Student: The target is the chaperone Skp from an unclassified Buttiauxella: MNKRTVLPLMAVLLGSMLISGCNDSPANKPKIRFVDIDRVLKESGLAEQKTSHLKAVHESLLLGAEKAKANYNTLSKDKRQQAMAADAQMLNMQWRAEQQTANQLVLKAVKESAENWMKSGDVAAILPMQSALAVAAEGDITTDIAAQLKNKKVVFNELPQMTLKSDTVDVKKEPKKAK

The starting binder is a nanobody: QVQLVESGGGLVQAGDSLRLSCAASGRGFSRYSMGWFRQALGKEREFVAVIVGDLGLTYYTDSVKGRFTISRDNAKNTVYLQMNSLKPEDTAVYYCARTGEKDTITVLYYYDYSYWGQGTQVTVSS

Predicted structure:
Amino acid sequence: MNKRTVLPLMAVLLGSMLISGCNDSPANKPKIRFVDIDRVLKESGLAEQKTSHLKAVHESLLLGAEKAKANYNTLSKDKRQQAMAADAQMLNMQWRAEQQTANQLVLKAVKESAENWMKSGDVAAILPMQSALAVAAEGDITTDIAAQLKNKKVVFNELPQMTLKSDTVDVKKEPKKAK
Amino acid sequence: QVQLVESGGGLVQAGDSLRLSCAASGRGFSRYSMGWFRQALGKEREFVAVIVGDLGLTYYTDSVKGRFTISRDNAKNTVYLQMNSLKPEDTAVYYCARTGEKDTITVLYYYDYSYWGQGTQVTVSS
């Protein structure tokens, strides 16, 4: 008895049911995609832009702290300690706020790029890579999003100019004009 | 808890070089700022150099700029101070220090630091 008679009948029945199921079309199924946000930030250069901006912020705040330090010697010992503690608190709060804002701006750029990418396809959602245990290669759009952002320039806030309590001794008096 | 252990001090002649090391324990080493301070006999402890958290910015007191270099090896939890062109005025006990909180801006003064090593003596003879 040849082996061909039994195999074709079973394969045809199973193949027909599988083919019918597959003809319910990818166009009717929601597509989900995943992005590794950290890789996007690194590969797009956005992480470097954020770091470069934050280095400039840090230098500006530290320069402000040094200007305030020059004025502490005009204070009594107790007032000096109070001014130093208050200034440190304000500077650290500003520094943390600047880091948060810079991070939000680069993440906004990634989100906008992902939204733009969704318009070019039939995609219902884009999720962070860490939300999935495993992702098929076609579901991972990290490289595509990074490529869209390759030439993106993020506009960060202007560098901070802190006027600290001890720094307010400075003179902004207009000279009295003769005549 | 956090422990800082300096090494590499010694007696040298003016013009010589030394490299100080500070081994740190604890988690998140790279996110804290690490500083070197020194205290000469009869003087207050003064700032020498700092390497800032994840940014890796470095700041130096004016008297050591161009001669001293601070660096960090995050894999070894170690900060270094390379001291070139040493002068008798550099004679002091050198202390390693770490900030108490991550992501702090104030790093130039001894009161900005919460954890300290025991110190290592550097003596520079004429």

Where do they meet?

Tutor: On Skp's helices. In the binder's CDR2, Val52, Leu55, Leu57 and Tyr59 gather around target His58. From CDR3, Ile105 nestles beside target Leu91 and Trp95, while Tyr109 reaches target Glu66 and Lys69. Numbering is sequential along each chain, without an antibody scheme. All structures and binding outcomes here are computed predictions, and none has been measured.

Student: The first variant changes binder glutamate 101 to aspartate, lysine 102 to alanine and isoleucine 105 to valine. Glu101 and Lys102 only graze target Arg96; Ile105 sits among target His58, Leu61, Leu91, Asn92 and Trp95. What happens?

Tutor: A predicted gain makes this the reference, the design we build on and compare against. Asp101 forms a salt bridge with target Arg96, Ala102 has no lasting contact, and Val105 keeps isoleucine's partners. Binder Thr106 gains a hydrogen bond to target Asn92, while Tyr109 leaves target Glu66. The bridge may help, but no mutation is isolated.

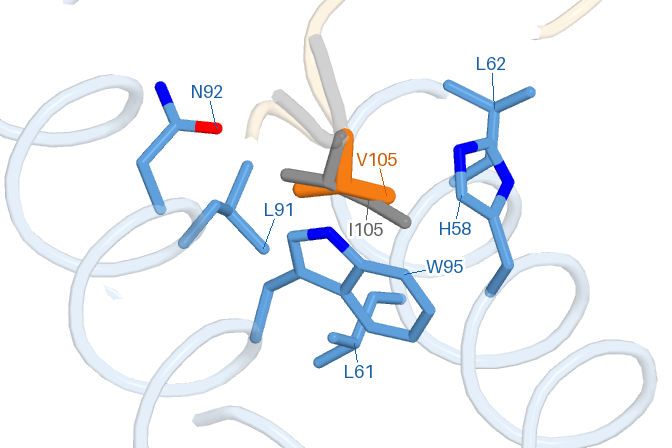
Isoleucine 105 to valine near target Leu91 and Trp95, with the old binder overlaid on the new pose, old side chain gray, new orange and target blue. In every panel, a dashed line is a polar contact in that particular model; the description keeps to bonds found in a majority of the models.

Student: What about valine 105 to isoleucine, threonine 106 to valine and tyrosine 111 to phenylalanine? Val105 occupies that same pocket, Thr106 touches target Ala88, Leu91 and Asn92, and Tyr111 rests on target Met84.

Tutor: The predicted loss is large. Ile105 keeps the pocket contacts, but Val106 and Phe111 only brush Skp, the binder shifts, and Asp101's bridge disappears. Removing the hydroxyl that bonds to target Asn92 may contribute.

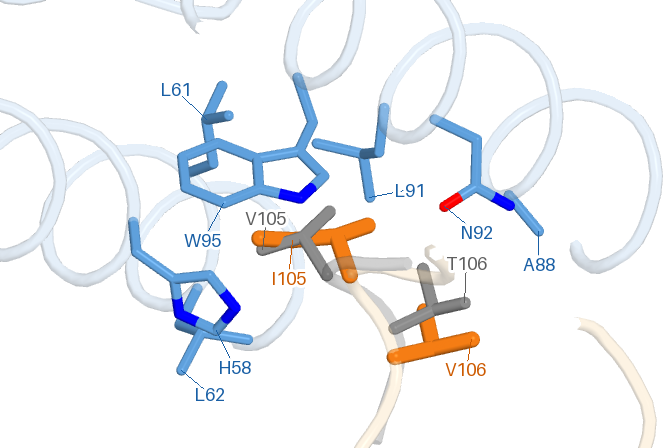
Valine 105 to isoleucine and threonine 106 to valine, near target Ala88, Leu91 and Asn92.

Student: Binder Tyr59 hydrogen-bonds to target His58 and lies against it, Glu59 and Leu62. How does tyrosine 59 to aspartate fare?

Tutor: It brings a large predicted loss. The binder cannot be placed reliably, so new contacts are unknown. Plausibly, aspartate sacrifices the ring's packing and is repelled by target Glu59.

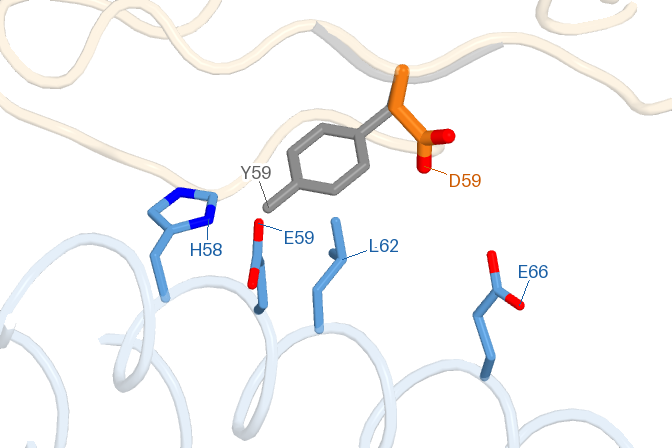
Tyrosine 59 to aspartate, overlaid on the reference pose beside target His58, Glu59 and Leu62.

Student: And valine 105 to leucine, in the pocket lined by target Leu61, Leu91 and Trp95?

Tutor: That is a predicted loss. Leucine reaches target Leu62, but the binder moves, losing Asp101's bridge and Asp103's hydrogen bonds to target Trp95 and Gln99. Shape seems to matter here as well as hydrophobicity.

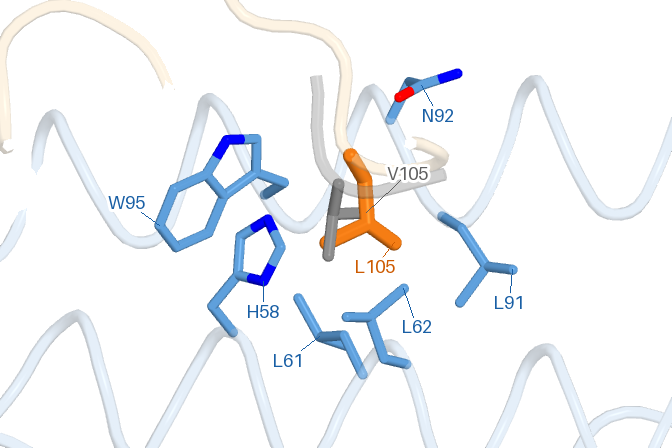
Valine 105 to leucine among target Leu61, Leu62, Leu91 and Trp95.

Student: Next come tyrosine 59 to glutamate, aspartate 101 to phenylalanine and leucine 108 to proline. Tyr59 holds target His58, Asp101 pairs with target Arg96, and Leu108 touches target Leu62 and Glu66.

Tutor: Together they give a large predicted loss, with no trustworthy pose. An acid again replaces the ring, a bridging charge goes, and proline restricts the backbone; any could be responsible.

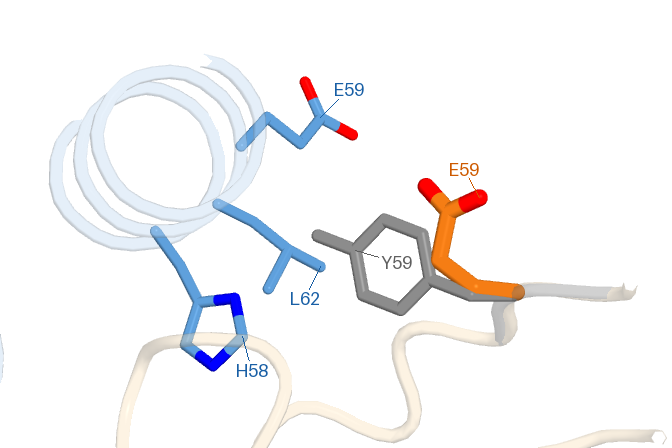
Tyrosine 59 to glutamate, overlaid on the reference pose near target His58, Glu59 and Leu62.

Student: What does tyrosine 59 to histidine do against target His58, Glu59 and Leu62?

Tutor: A predicted loss follows. Histidine retains only target Leu62, and the binder also loses Asp101's bridge and Asp103's bond to target Trp95. The smaller ring probably lacks tyrosine's reach.

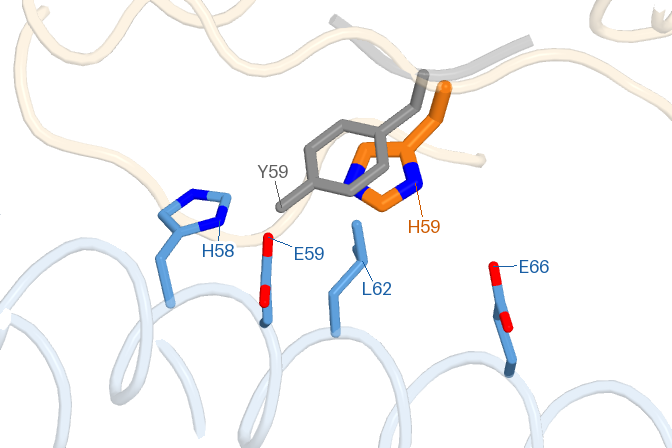
Tyrosine 59 to histidine beside target His58, Glu59 and Leu62.

Student: Binder Leu57 leans on target Lys55 and His58. What about leucine 57 to aspartate?

Tutor: The result is a large predicted loss. Asp57 forms a salt bridge with target Lys55, but binder Leu55 and Tyr59 stop packing against target Leu54 and His58, respectively. The charge pair apparently cannot replace the nonpolar fit.

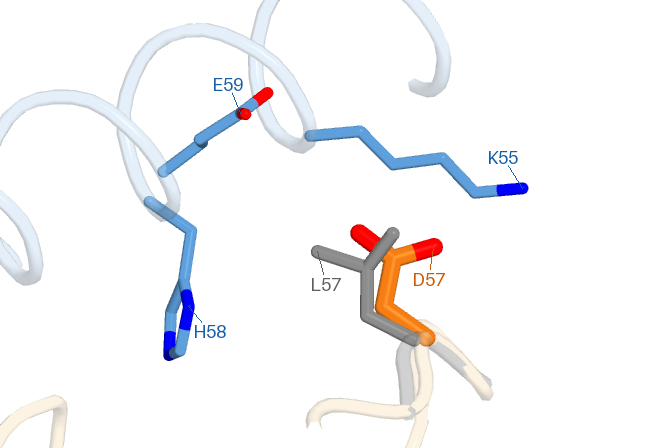
Leucine 57 to aspartate near target Lys55, His58 and Glu59.

Student: Now take aspartate 101 to glutamate, aspartate 103 to leucine and tyrosine 111 to methionine. Both aspartates pair with target Arg96, Asp103 also bonds to target Trp95 and Gln99, and Tyr111 touches target Met84.

Tutor: This variant suffers a large predicted loss. The pose changes, Glu101 and Met111 make no stable contact, and Leu103 merely skims target Asn92. Losing both salt bridges is a likely contributor.

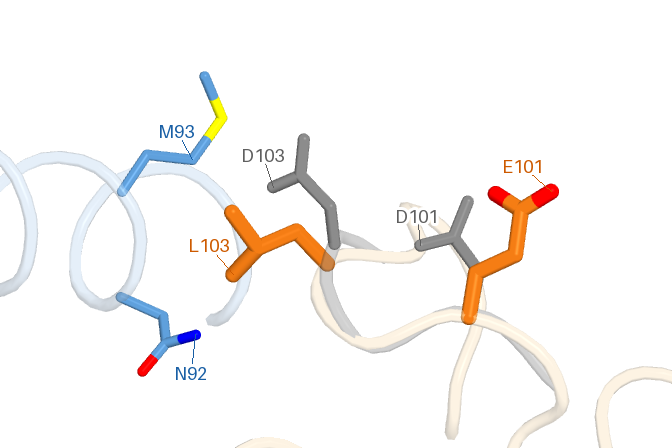
Aspartate 103 to leucine and aspartate 101 to glutamate, with target Asn92 and Met93 and the old binder overlaid on the new pose.

Student: Binder Asp112 has no regular partner on Skp. What comes of aspartate 112 to tyrosine?

Tutor: A predicted gain, and a new reference. Tyr112 lies against target Met84 and Ala88, probably covering nonpolar surface that aspartate suits poorly. Binder Tyr59 adds a hydrogen bond to target Glu59's backbone, although binder Leu55 loses some packing and Asp103 loses its bond to target Trp95.

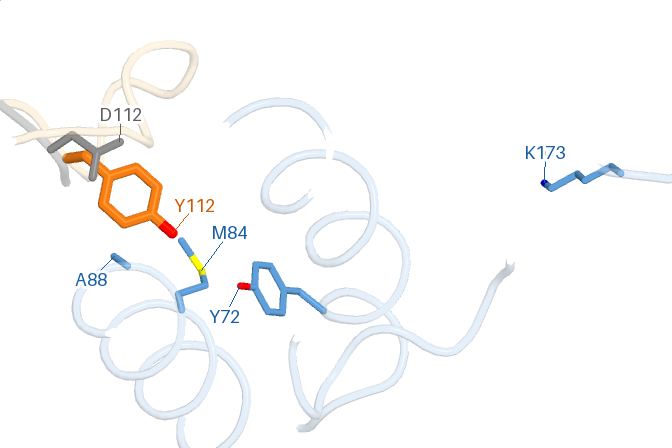
Aspartate 112 to tyrosine near target Tyr72, Met84 and Ala88.

Student: Binder Arg31, in CDR1, also lacks a lasting contact. And arginine 31 to serine?

Tutor: It gives a predicted loss. Serine finds no partner either. Elsewhere CDR3 gains contacts and CDR2 loses its new bond and some packing at target Glu59, but the contacts do not clearly explain the result.

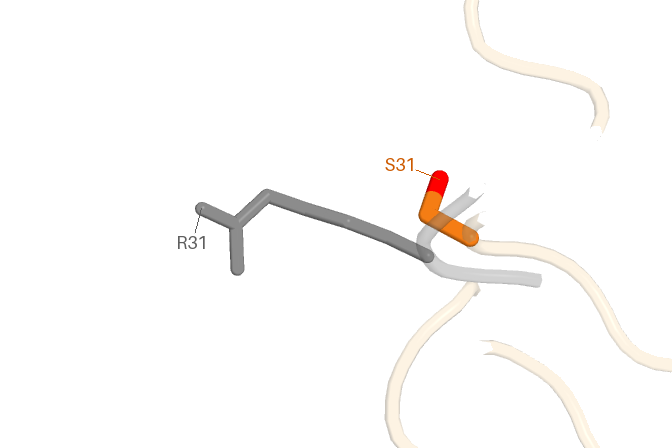
Arginine 31 to serine, with no target residue close enough to draw.

Student: How about aspartate 103 to alanine? Asp103 currently pairs with target Arg96 and hydrogen-bonds to target Gln99.

Tutor: There is a predicted loss. Alanine still touches Arg96 but makes neither polar interaction, and binder Thr104 loses its backbone bond to target His58. This single mutation suggests that the carboxylate matters.

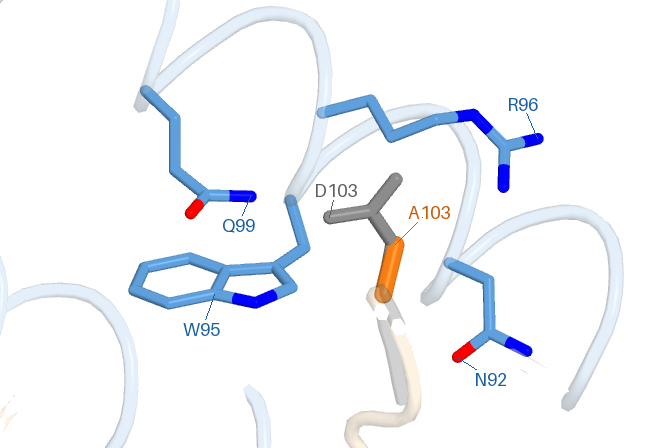
Aspartate 103 to alanine near target Trp95, Arg96 and Gln99.

Student: Consider threonine 104 to isoleucine, valine 107 to proline and tyrosine 112 to isoleucine. Thr104's backbone bonds to target His58, which Val107 grazes, and Tyr112 covers target Met84 and Ala88.

Tutor: They produce a large predicted loss. Ile104 and Pro107 make only glancing contacts, and Ile112 has no steady one. Both the missing ring and an altered loop shape could contribute.

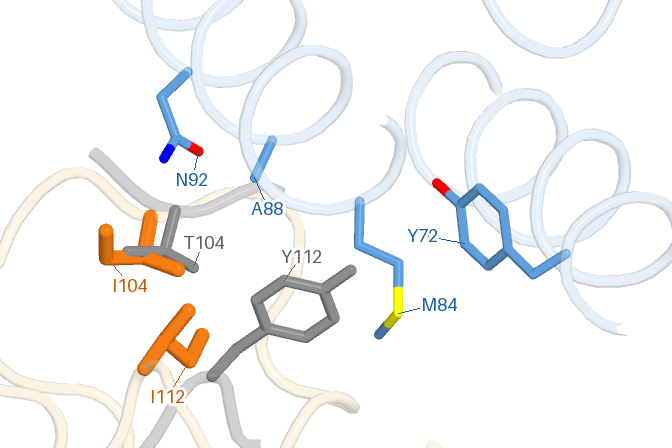
Threonine 104 to isoleucine and tyrosine 112 to isoleucine, with target Met84, Ala88 and Asn92.

Student: What of threonine 106 to leucine, leucine 108 to arginine and tyrosine 111 to glutamate? On the target, Thr106 touches Ala88, Leu108 touches Leu62 and Glu66, and Tyr111 touches Met84.

Tutor: With a predicted gain, this becomes the reference. Leu106 spans target Ala88 and Leu91, Arg108 keeps target Leu62 while forming a salt bridge with target Glu66, and Glu111 has no stable partner. Added packing and charge pairing may both help, though their shares are unknown.

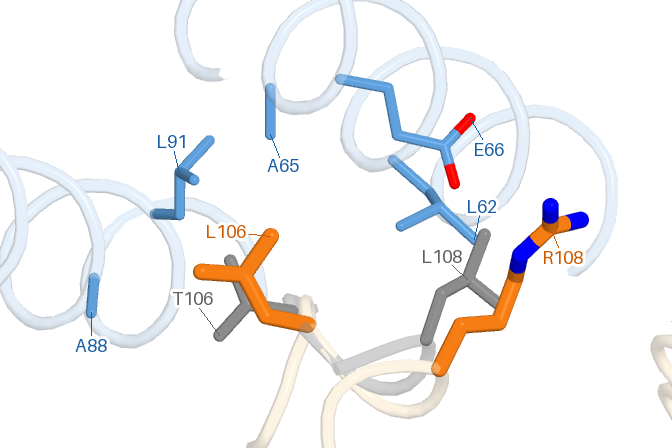
Threonine 106 to leucine and leucine 108 to arginine, near target Leu62, Glu66, Ala88 and Leu91.

Student: Binder Leu57 now contacts target Lys55, His58 and Glu59. How does leucine 57 to methionine do?

Tutor: It registers a predicted loss. Methionine trades target Glu59 for Trp95. Leucine's branched shape may fit better than a flexible chain.

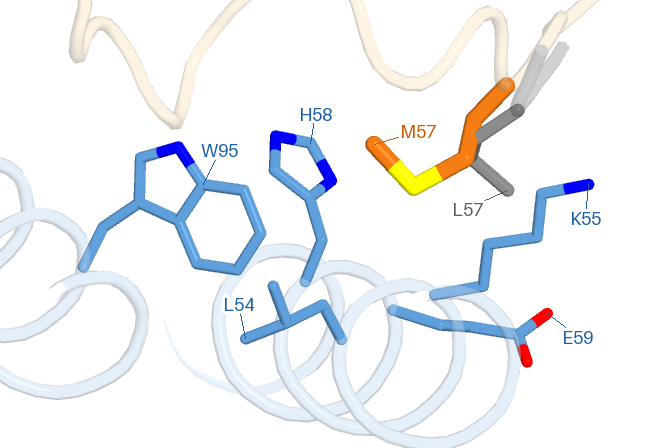
Leucine 57 to methionine among target Lys55, His58, Glu59 and Trp95.

Student: And leucine 106 to glutamate, where leucine covers target Ala88 and Leu91?

Tutor: The outcome is a predicted loss. Glu106 leaves that patch and only brushes target Leu62 and Ala65, while hydrogen bonds to target His58 and Glu59 from binder Thr104 and Tyr59 disappear. A charge probably suits this nonpolar surface poorly.

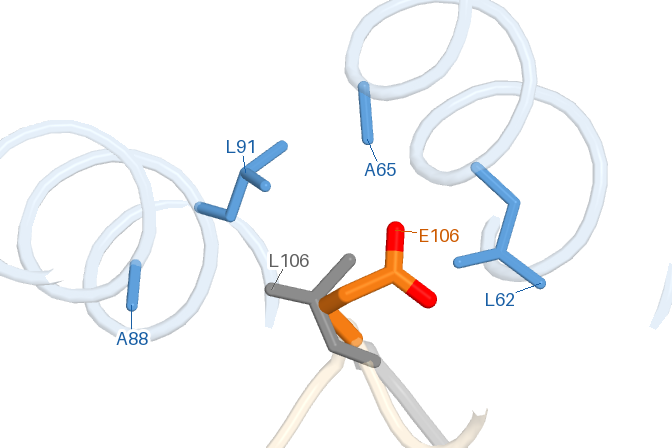
Leucine 106 to glutamate near target Leu62, Ala65, Ala88 and Leu91.

Student: Which design is best overall?

Tutor: The current reference, a large predicted gain over the start. It carries Asp101, Ala102, Val105, Leu106, Arg108, Glu111 and Tyr112: QVQLVESGGGLVQAGDSLRLSCAASGRGFSRYSMGWFRQALGKEREFVAVIVGDLGLTYYTDSVKGRFTISRDNAKNTVYLQMNSLKPEDTAVYYCARTGDADTVLVRYYEYYSYWGQGTQVTVSS

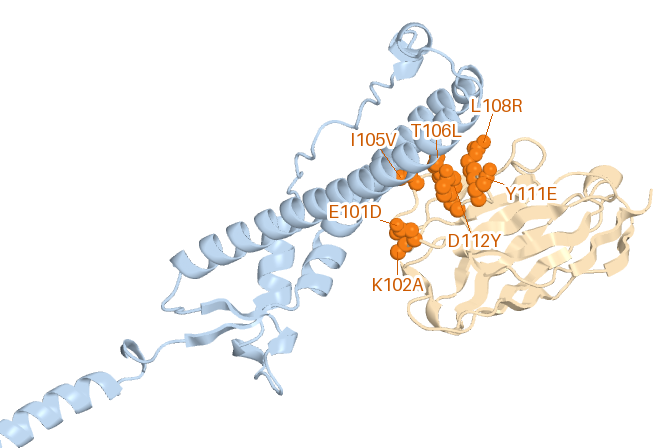
The final complex, with Skp pale blue, the binder pale orange and side chains that differ from the start as orange spheres.

Student: So what does Skp want from a binder?

Tutor: The predictions favor close nonpolar packing with well-placed polar partners. In CDR2, that means Leu57 and the ring and hydroxyl of Tyr59 around target His58. In CDR3, they favor compact Val105 beside target Trp95, hydrophobic Leu106 over target Ala88 and Leu91, and aromatic Tyr112 by target Ala88. Acidic Asp103 complements target Arg96, and basic Arg108 complements target Glu66, though Arg108 is never tested alone.

They disfavor acids at binder positions 57, 59 and 106, and removing the acid at 103. Even similar replacements, such as methionine at 57, histidine at 59 or leucine at 105, bring predicted losses, as does serine in place of Arg31, which makes no steady contact.